Designing a minibinder against an SCP2 domain

The starting design is a helical minibinder of 89 residues, and its target is an SCP2 sterol-binding domain-containing protein from Amphritea sp. Nothing here was measured: every structure and every outcome comes from prediction.

Target: MSDTQAMFEEMVGRFSSSAANGLDAVFQYKLDEGDAYFAAISEGDCTLGKGEHDDPSVVLLMDNQTFSEVLSGEANGMQAFMSGKIRAEGDIMLATRLETLFPVG

Starting design: MSKLFEELLELDSESLKKAVNNLIEYIHDVIRKHGEDDEELEEILSEAEEIKEKLVSSEGLSSSELDELEDRYQDTFMKFFREVRRRQQ

A model of the two together, with the target as the first chain:
């Protein structure tokens, strides 16, 4: 299991079913190095997938260090977004929900 | 002092131009995708475009001027974020 996969498993393990409130969406992550991963939210559950989903709701782009630092709380996710370290493509309104769907630990 | 200082973006001029361009793009996408006549988002867009204009048209911004534009960018971004969040209710 790669360090990257372990980090995505930790992120999904933080999933807040109550924050999802009926959301059906796919959050595609693309890091600069390694495999892509996606978090699929449906029926109050969140499932981690490896690779690229056929129809993601939003695509999040960042380098591996940014992902690691935001996941650990070393970097603020909103500041990373404001500074351009995280970019979003697709449904930007969904991207604003990430902090409530996957809280920092 | 260190807590306040750590919360600042501290972007140089080139990075701030890129950040402002990204924000403008995000605002356009939200307006287009949701297809609403949206005076609030249009006002926020106008604010972001004014910041961009000052960054692009100015010959050598002072450190103080750059700090002011960064503060305005942060405020504008937070206005956008709050409006997007409010519309999700």
């Amino acid at each position: 299991m790669s360090d990257t996969q372990a980090m995505f498993e930790e992120m999904v393990g933080r999933f807040s079913s109550s924050a999802a409130n009926g959301l059906d969406a796919v959050f595609q992550y693309k890091l600069d190095e390694g495999d892509a991963y996606f978090a699929a939210i449906s029926e109050g559950d969140c499932t981690l997938g490896k690779g690229e989903h056929d129809d993601p709701s939003v695509v999040l782009l960042m380098d591996n260090q940014t992902f690691s630092e935001v996941l650990s709380g070393e970097a603020n996710g909103m500041q990373a977004f404001m500074s351009g370290k995280i970019r979003a493509e697709g449904d930007i309104m969904l991207a604003t929900r990430l902090e409530t769907l996957f809280p920092v630990g | 002092m260190s807590k306040l200082f750590e919360e600042l973006l501290e972007l140089d001029s080139e990075s701030l131009k890129k950040a402002v361009n990204n924000l403008i793009e995000y605002i356009h996408d939200v307006i287009r995708k949701h297809g609403e006549d949206d005076e609030e988002l249009e006002e926020i867009l106008s604010e972001a475009e004014e910041i961009k204009e000052k960054l692009v048209s100015s010959e050598g911004l002072s450190s103080s001027e750059l700090d002011e534009l960064e503060d305005r960018y942060q405020d504008t971004f937070m206005k956008f974020f709050r409006e997007v969040r409010r519309r999700q209710q």

The binder sits mainly against the target's helices. From its helix 4, Y73, F77, F81, V84 and Q88 cover a largely nonpolar surface that includes target M78, F81, M82, M93 and T96. Its helix 2 presents N22 and E25 to target R87, Y26 to target F81, A88 and I92, and H34 to target M93. Binder L9 and L11 lie against target Q79, M82 and S83.

Each round mutates the reference, the best design so far. Mutations always refer to the binder.

Round 1. Problem: What does Y73→F + F80→M, both in helix 4, do to the starting design? Solution: The variant is a far poorer predicted binder. Y73 packs against target M82 and hydrogen-bonds to its backbone, while F80 only grazes target I92. The variant has no reliable pose, so its contacts cannot be read. Losing the tyrosine hydroxyl is a plausible cause, but the two mutations are not separated.

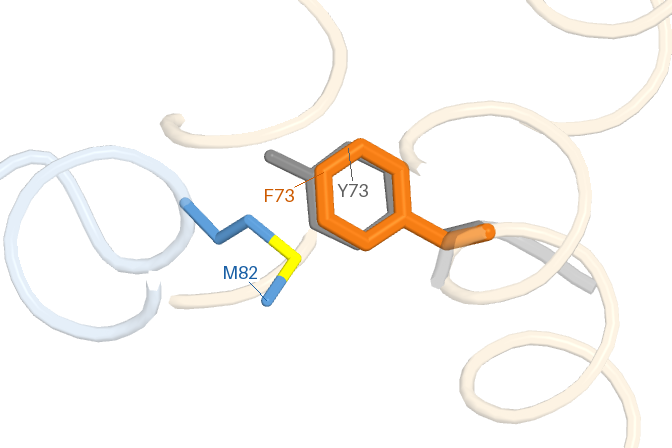
Y73→F beside target M82, with the variant overlaid on the earlier pose, the old side chain gray, the new one orange and the target blue. These views use one predicted model apiece and draw its polar contacts as dashes; the text counts only contacts that most of the models share.

Round 2. Problem: How does F81→Q, in helix 4, fare? Solution: The modelled interface deteriorates. The phenylalanine rests on target M78 and T96, whereas glutamine keeps only M78. Binder V84 also loses target T96, although binder K33 gains a salt bridge to target D91. A polar amide probably covers this patch less well than an aromatic ring.

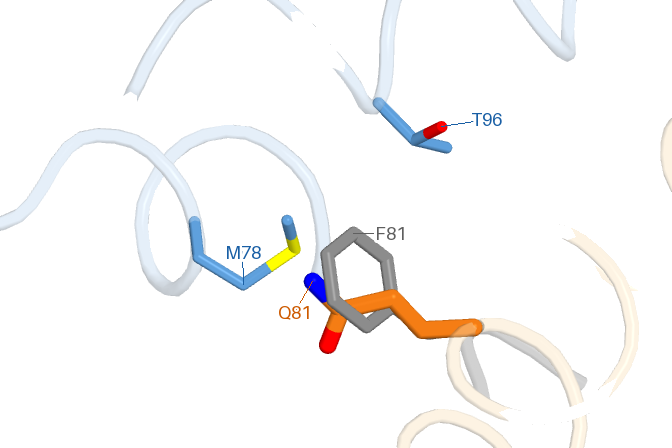
F81→Q with target M78 and T96.

Round 3. Problem: What follows from E7→P + L11→V + K33→S, in helix 1, the next loop and helix 2? Solution: The variant scores below the reference. L11 lies against target S83, E7 brushes target Q79, and K33 brushes target G90 and D91. None of the replacements holds a steady contact. Shorter side chains may fall out of reach, and proline may disturb the helix, but their shares are unknown.

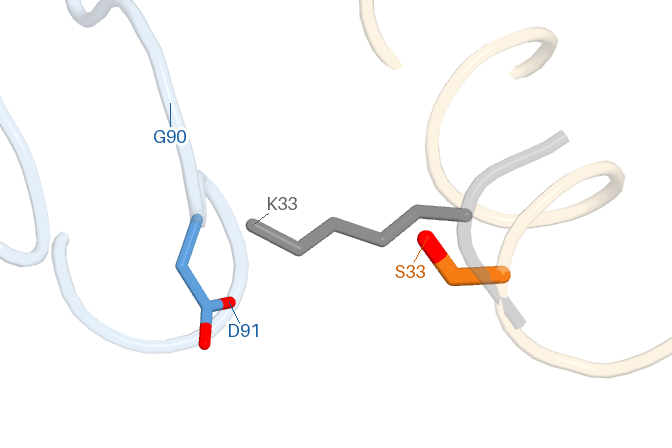
K33→S with target G90 and D91.

Round 4. Problem: Does N22→D, in helix 2, change the prediction? Solution: It scores about level with the reference, which stays. A hydrogen bond to target R87 becomes a salt bridge. The charges are complementary, but the cost of taking them out of water may offset the attraction.

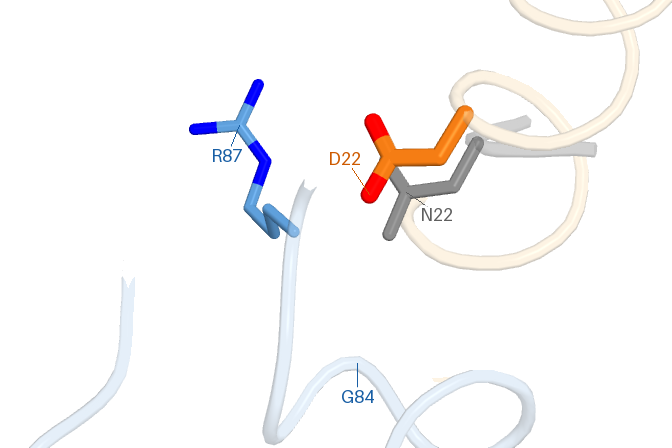
N22→D with target G84 and R87.

Round 5. Problem: What is the effect of M78→L in the binder's helix 4? Solution: The modelled interface is essentially unchanged, and the mutation is not kept. The methionine lightly touches target M78 and M82, and leucine only the former. Either nonpolar side chain seems adequate for so marginal a contact.

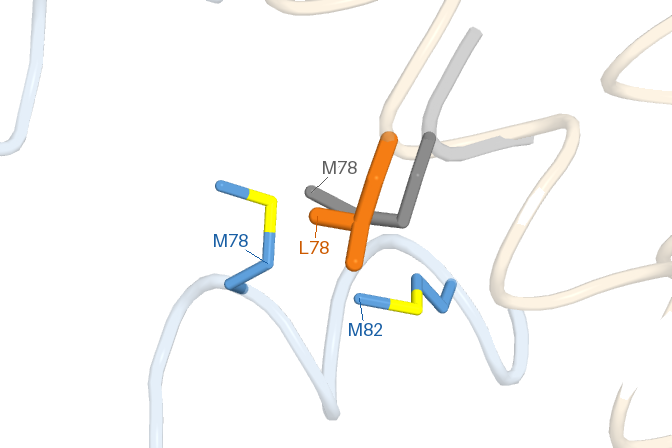
Binder M78→L with target M78 and M82.

Round 6. Problem: How does E6→K + E7→A + F77→S, in helices 1 and 4, compare? Solution: It is a poorer predicted binder. F77 nestles among target M78, F81 and M82, but serine reaches only M82. Position 6 has no stable contact either way, and position 7 loses its faint touch on target Q79. The missing ring is the likeliest cause, though it is not tested alone.

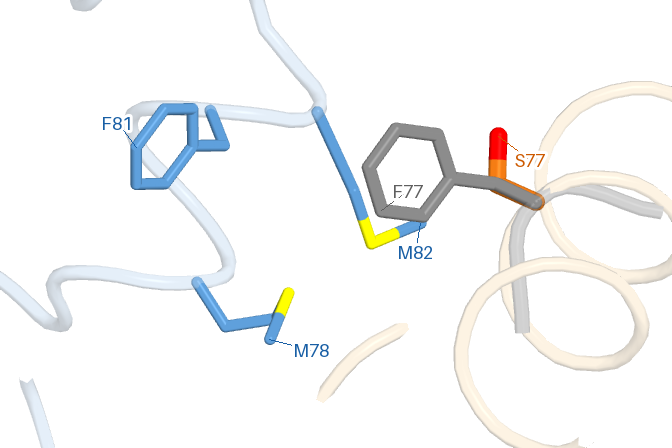
F77→S with target M78, F81 and M82.

Round 7. Problem: What comes of N22→R + K33→Q + Q88→N, in helices 2 and 4? Solution: The modelled interface improves, and this variant becomes the reference. R22 packs against target R87 in place of the old hydrogen bond; arginines can stack despite their like charges. Q33 turns a glancing contact into a hydrogen bond to the backbone of target G90. N88 preserves the glutamine's packing on target M93 and R97 and its hydrogen bonds to the M93 backbone and T96. The gain belongs to the set as a whole.

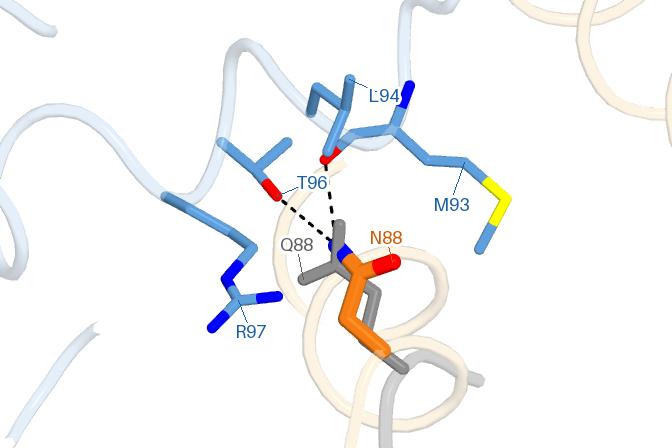
Q88→N with target M93, L94, T96 and R97.

Round 8. Problem: What happens with V30→K in helix 2? Solution: It scores below the new reference. Valine sits against target I92 and M93, while lysine finds no lasting partner. Binder Q33 loses its bond to target G90, binder H34 leaves target M93, and binder F81 shifts from target M78 to target F81, I92 and M93. A long, charged side chain apparently fits this nonpolar spot badly enough to rearrange the interface.

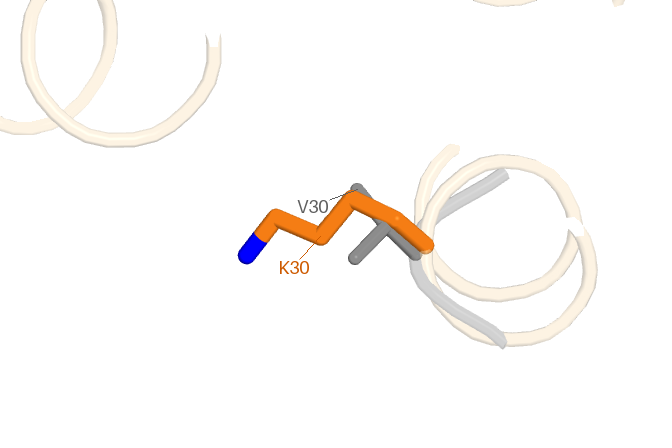
V30→K, with the old binder overlaid on the new pose and no target residue near enough to draw.

Round 9. Problem: Where does E7→Q + A19→G, in helices 1 and 2, leave the design? Solution: The modelled interface deteriorates. The light contacts of E7 with target Q79 and of A19 with target M82 disappear. Binder L9 also comes off target Q79 and M82, and binder F77 off target M78. Glycine may loosen helix 2 and its neighbours, but neither mutation is isolated.

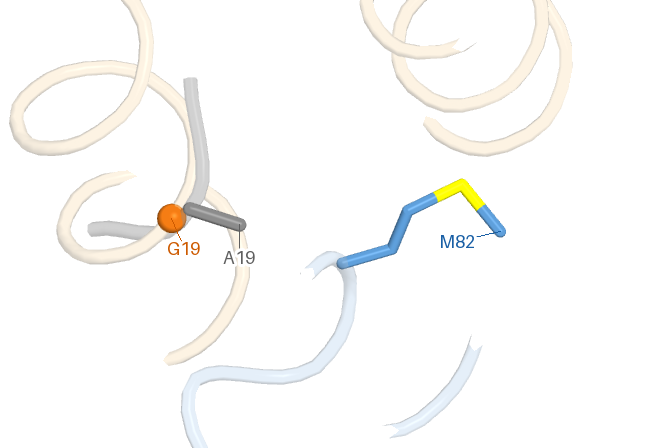
A19→G with target M82.

Round 10. Problem: How does F81→W, in helix 4, fare? Solution: The variant is a better predicted binder and becomes the reference. Tryptophan keeps the packing on target M78 and T96 and also reaches target F81, although binder L9 loses target Q79. Together with round 2, this suggests that the site rewards a broad aromatic surface.

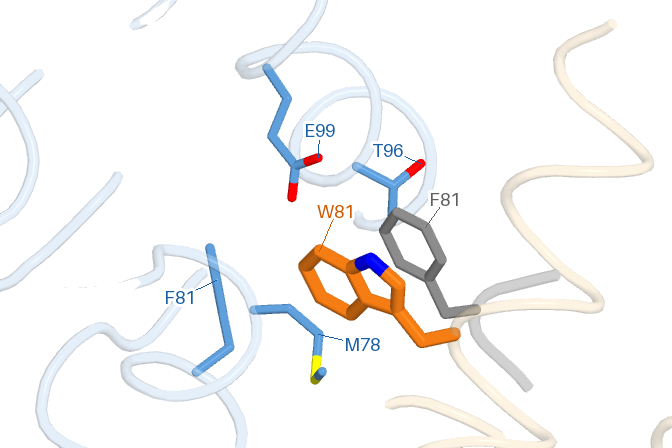
Binder F81→W with target M78, F81, T96 and E99.

Round 11. Problem: What does Y73→R do in helix 4? Solution: It scores below the reference. Arginine still hydrogen-bonds to the backbone of target M82 but lacks the tyrosine's packing on that residue. Binder R22 also comes close to the like charge of target R87. The hydrogen bond alone seems insufficient at position 73.

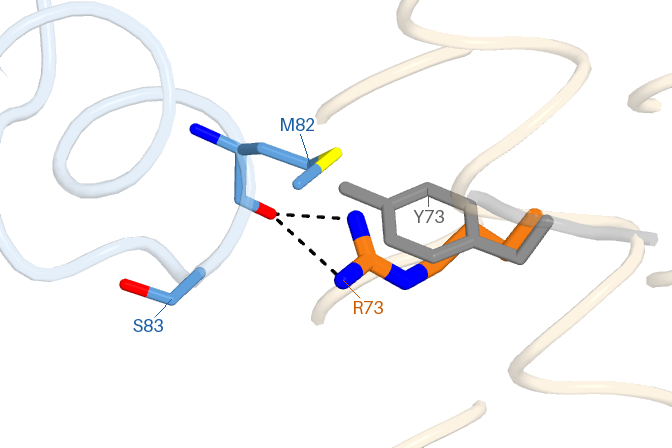
Y73→R with target M82 and S83.

Round 12. Problem: Does N88→D, in helix 4, alter the outcome? Solution: The variant scores much the same and is not adopted. Aspartate keeps packing on target R97 and forms a salt bridge with it, but gives up the hydrogen bonds to target M93 and T96 and the packing on M93. Binder R85 loses its salt bridge to target E99 and settles against target T96. Gains and losses appear to cancel.

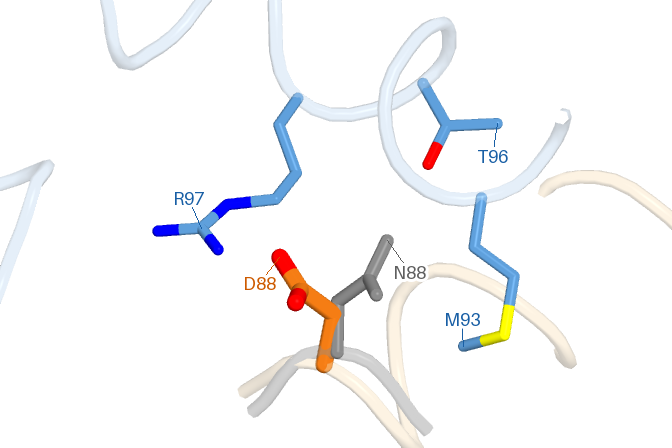
N88→D with target M93, T96 and R97.

Round 13. Problem: What is the result of M1→S + D29→N, at the N-terminus and in helix 2? Solution: The variant scores above the reference and replaces it. D29 only skims target I92, whereas N29 packs against it and hydrogen-bonds to the backbone of target G90. Binder F80 now packs on target I92 too. Unlike a charged aspartate, asparagine can donate a hydrogen bond to a backbone carbonyl. Position 1 holds no steady contact either way, so D29→N is the likelier contributor, though untested alone.

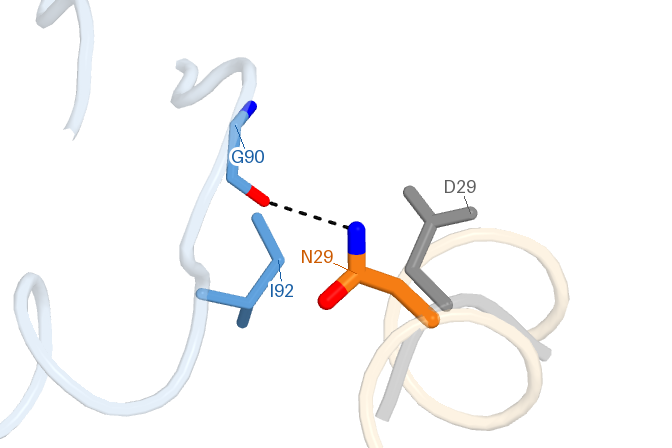
D29→N with target G90 and I92.

Round 14. Problem: What does I51→L do in helix 3? Solution: The predicted binding is about the same, and the reference stands. Neither side chain engages the target, so a conservative swap might be expected to matter little. Binder F80 loses its packing on target I92, without evident cost.

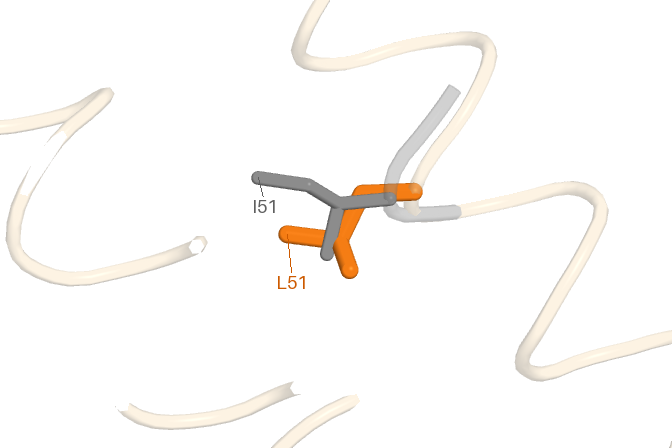
I51→L, with no target residue near enough to draw.

Round 15. Problem: How does L8→I + R22→K + R85→A, in helices 1, 2 and 4, compare? Solution: It is a poorer predicted binder. R85 packs against target E99 and forms a salt bridge with it, while alanine merely brushes target T96. K22 lacks the arginine's contact with target R87, I8 loses a light touch on target Q79, and binder F80 leaves target I92. Either arginine could matter, though round 12 loses the same salt bridge with no net penalty.

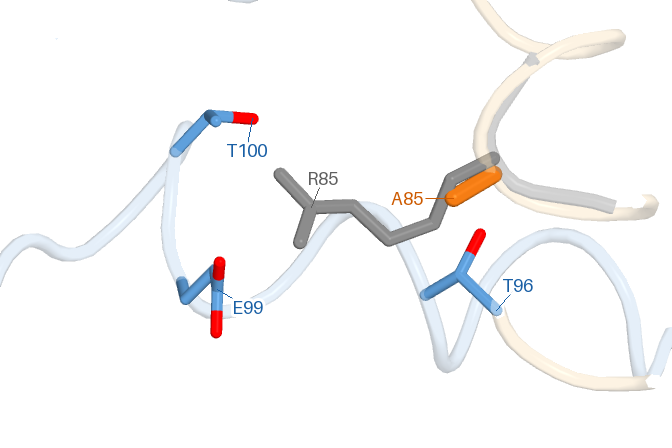
R85→A with target T96, E99 and T100.

Round 16. Problem: What follows from Y73→T in helix 4? Solution: The modelled interface deteriorates sharply. Threonine loses both the packing and the backbone hydrogen bond at target M82, and binder F80 leaves target I92. New contacts, from binder R22 to target S83 and G84 and from binder H34 to target D91, do not compensate. With rounds 1 and 11, this suggests that tyrosine suits the site by combining a ring with a hydroxyl that reaches the backbone.

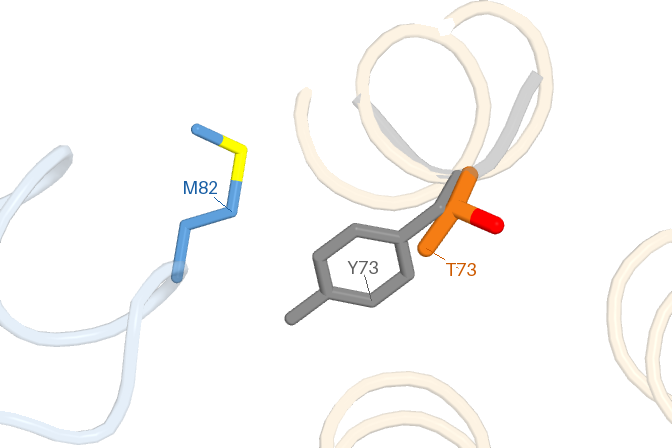
Y73→T with target M82.

Round 17. Problem: What is the effect of E10→A in the loop after helix 1? Solution: The variant scores on a par with the reference and is not kept. Neither residue has a steady contact with the target, which probably explains the indifference.

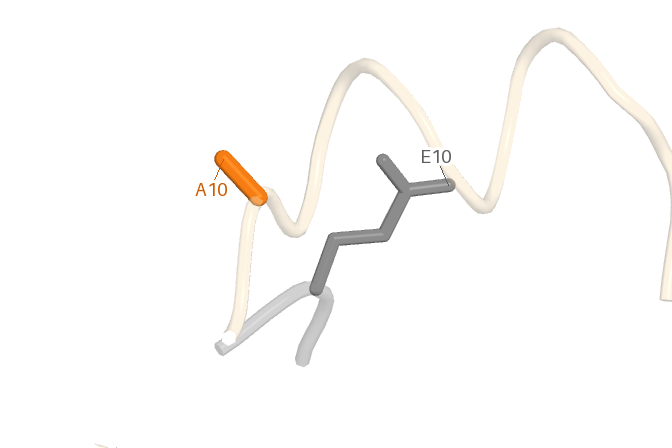
E10→A, with no target residue near enough to draw.

The best design overall comes from round 13 and carries M1→S + N22→R + D29→N + K33→Q + F81→W + Q88→N. It is a far better predicted binder than the start, and its interface is modelled with confidence.

Final design: SSKLFEELLELDSESLKKAVNRLIEYIHNVIRQHGEDDEELEEILSEAEEIKEKLVSSEGLSSSELDELEDRYQDTFMKFWREVRRRNQ

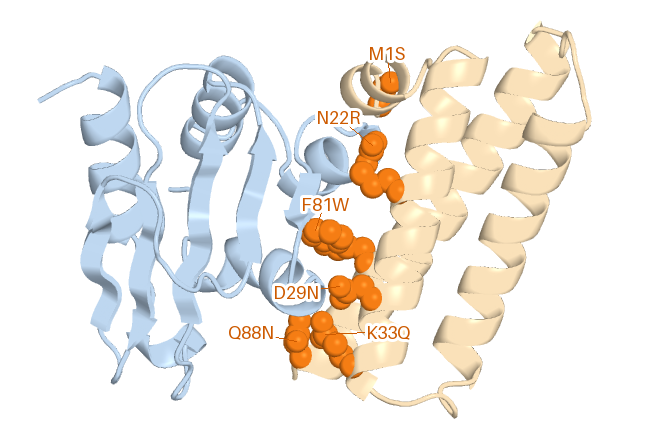
The whole final complex, with the target pale blue, the binder pale orange and the side chains that differ from the start as orange spheres.

For this target, the predictions favor aromatic side chains on the binder's helix 4. Y73 supplies packing and a backbone hydrogen bond at target M82, F77 covers target M78, F81 and M82, and position 81 does best as tryptophan, spanning target M78, F81 and T96. Target I92 and M93 suit a compact nonpolar residue, binder V30, supported by binder Y26, H34 and V84.

Around this core, the favored design places neutral amides. Binder N29 bonds to the target G90 backbone, Q33 lies against target D91 in the final model, and N88 bonds to the target M93 backbone and T96. Binder R22 and R85 meet target R87 and E99, though their individual worth is unresolved.

The predictions argue against shortening or charging binder Y73, making position 81 polar, or putting lysine at position 30. Less certainly, they disfavor a small residue at 77, proline in helix 1 and glycine in helix 2. Aspartates that pair with target R87 or R97 bring no predicted gain, so the pattern to follow is close nonpolar packing, edged with hydrogen bonds to the target's backbone.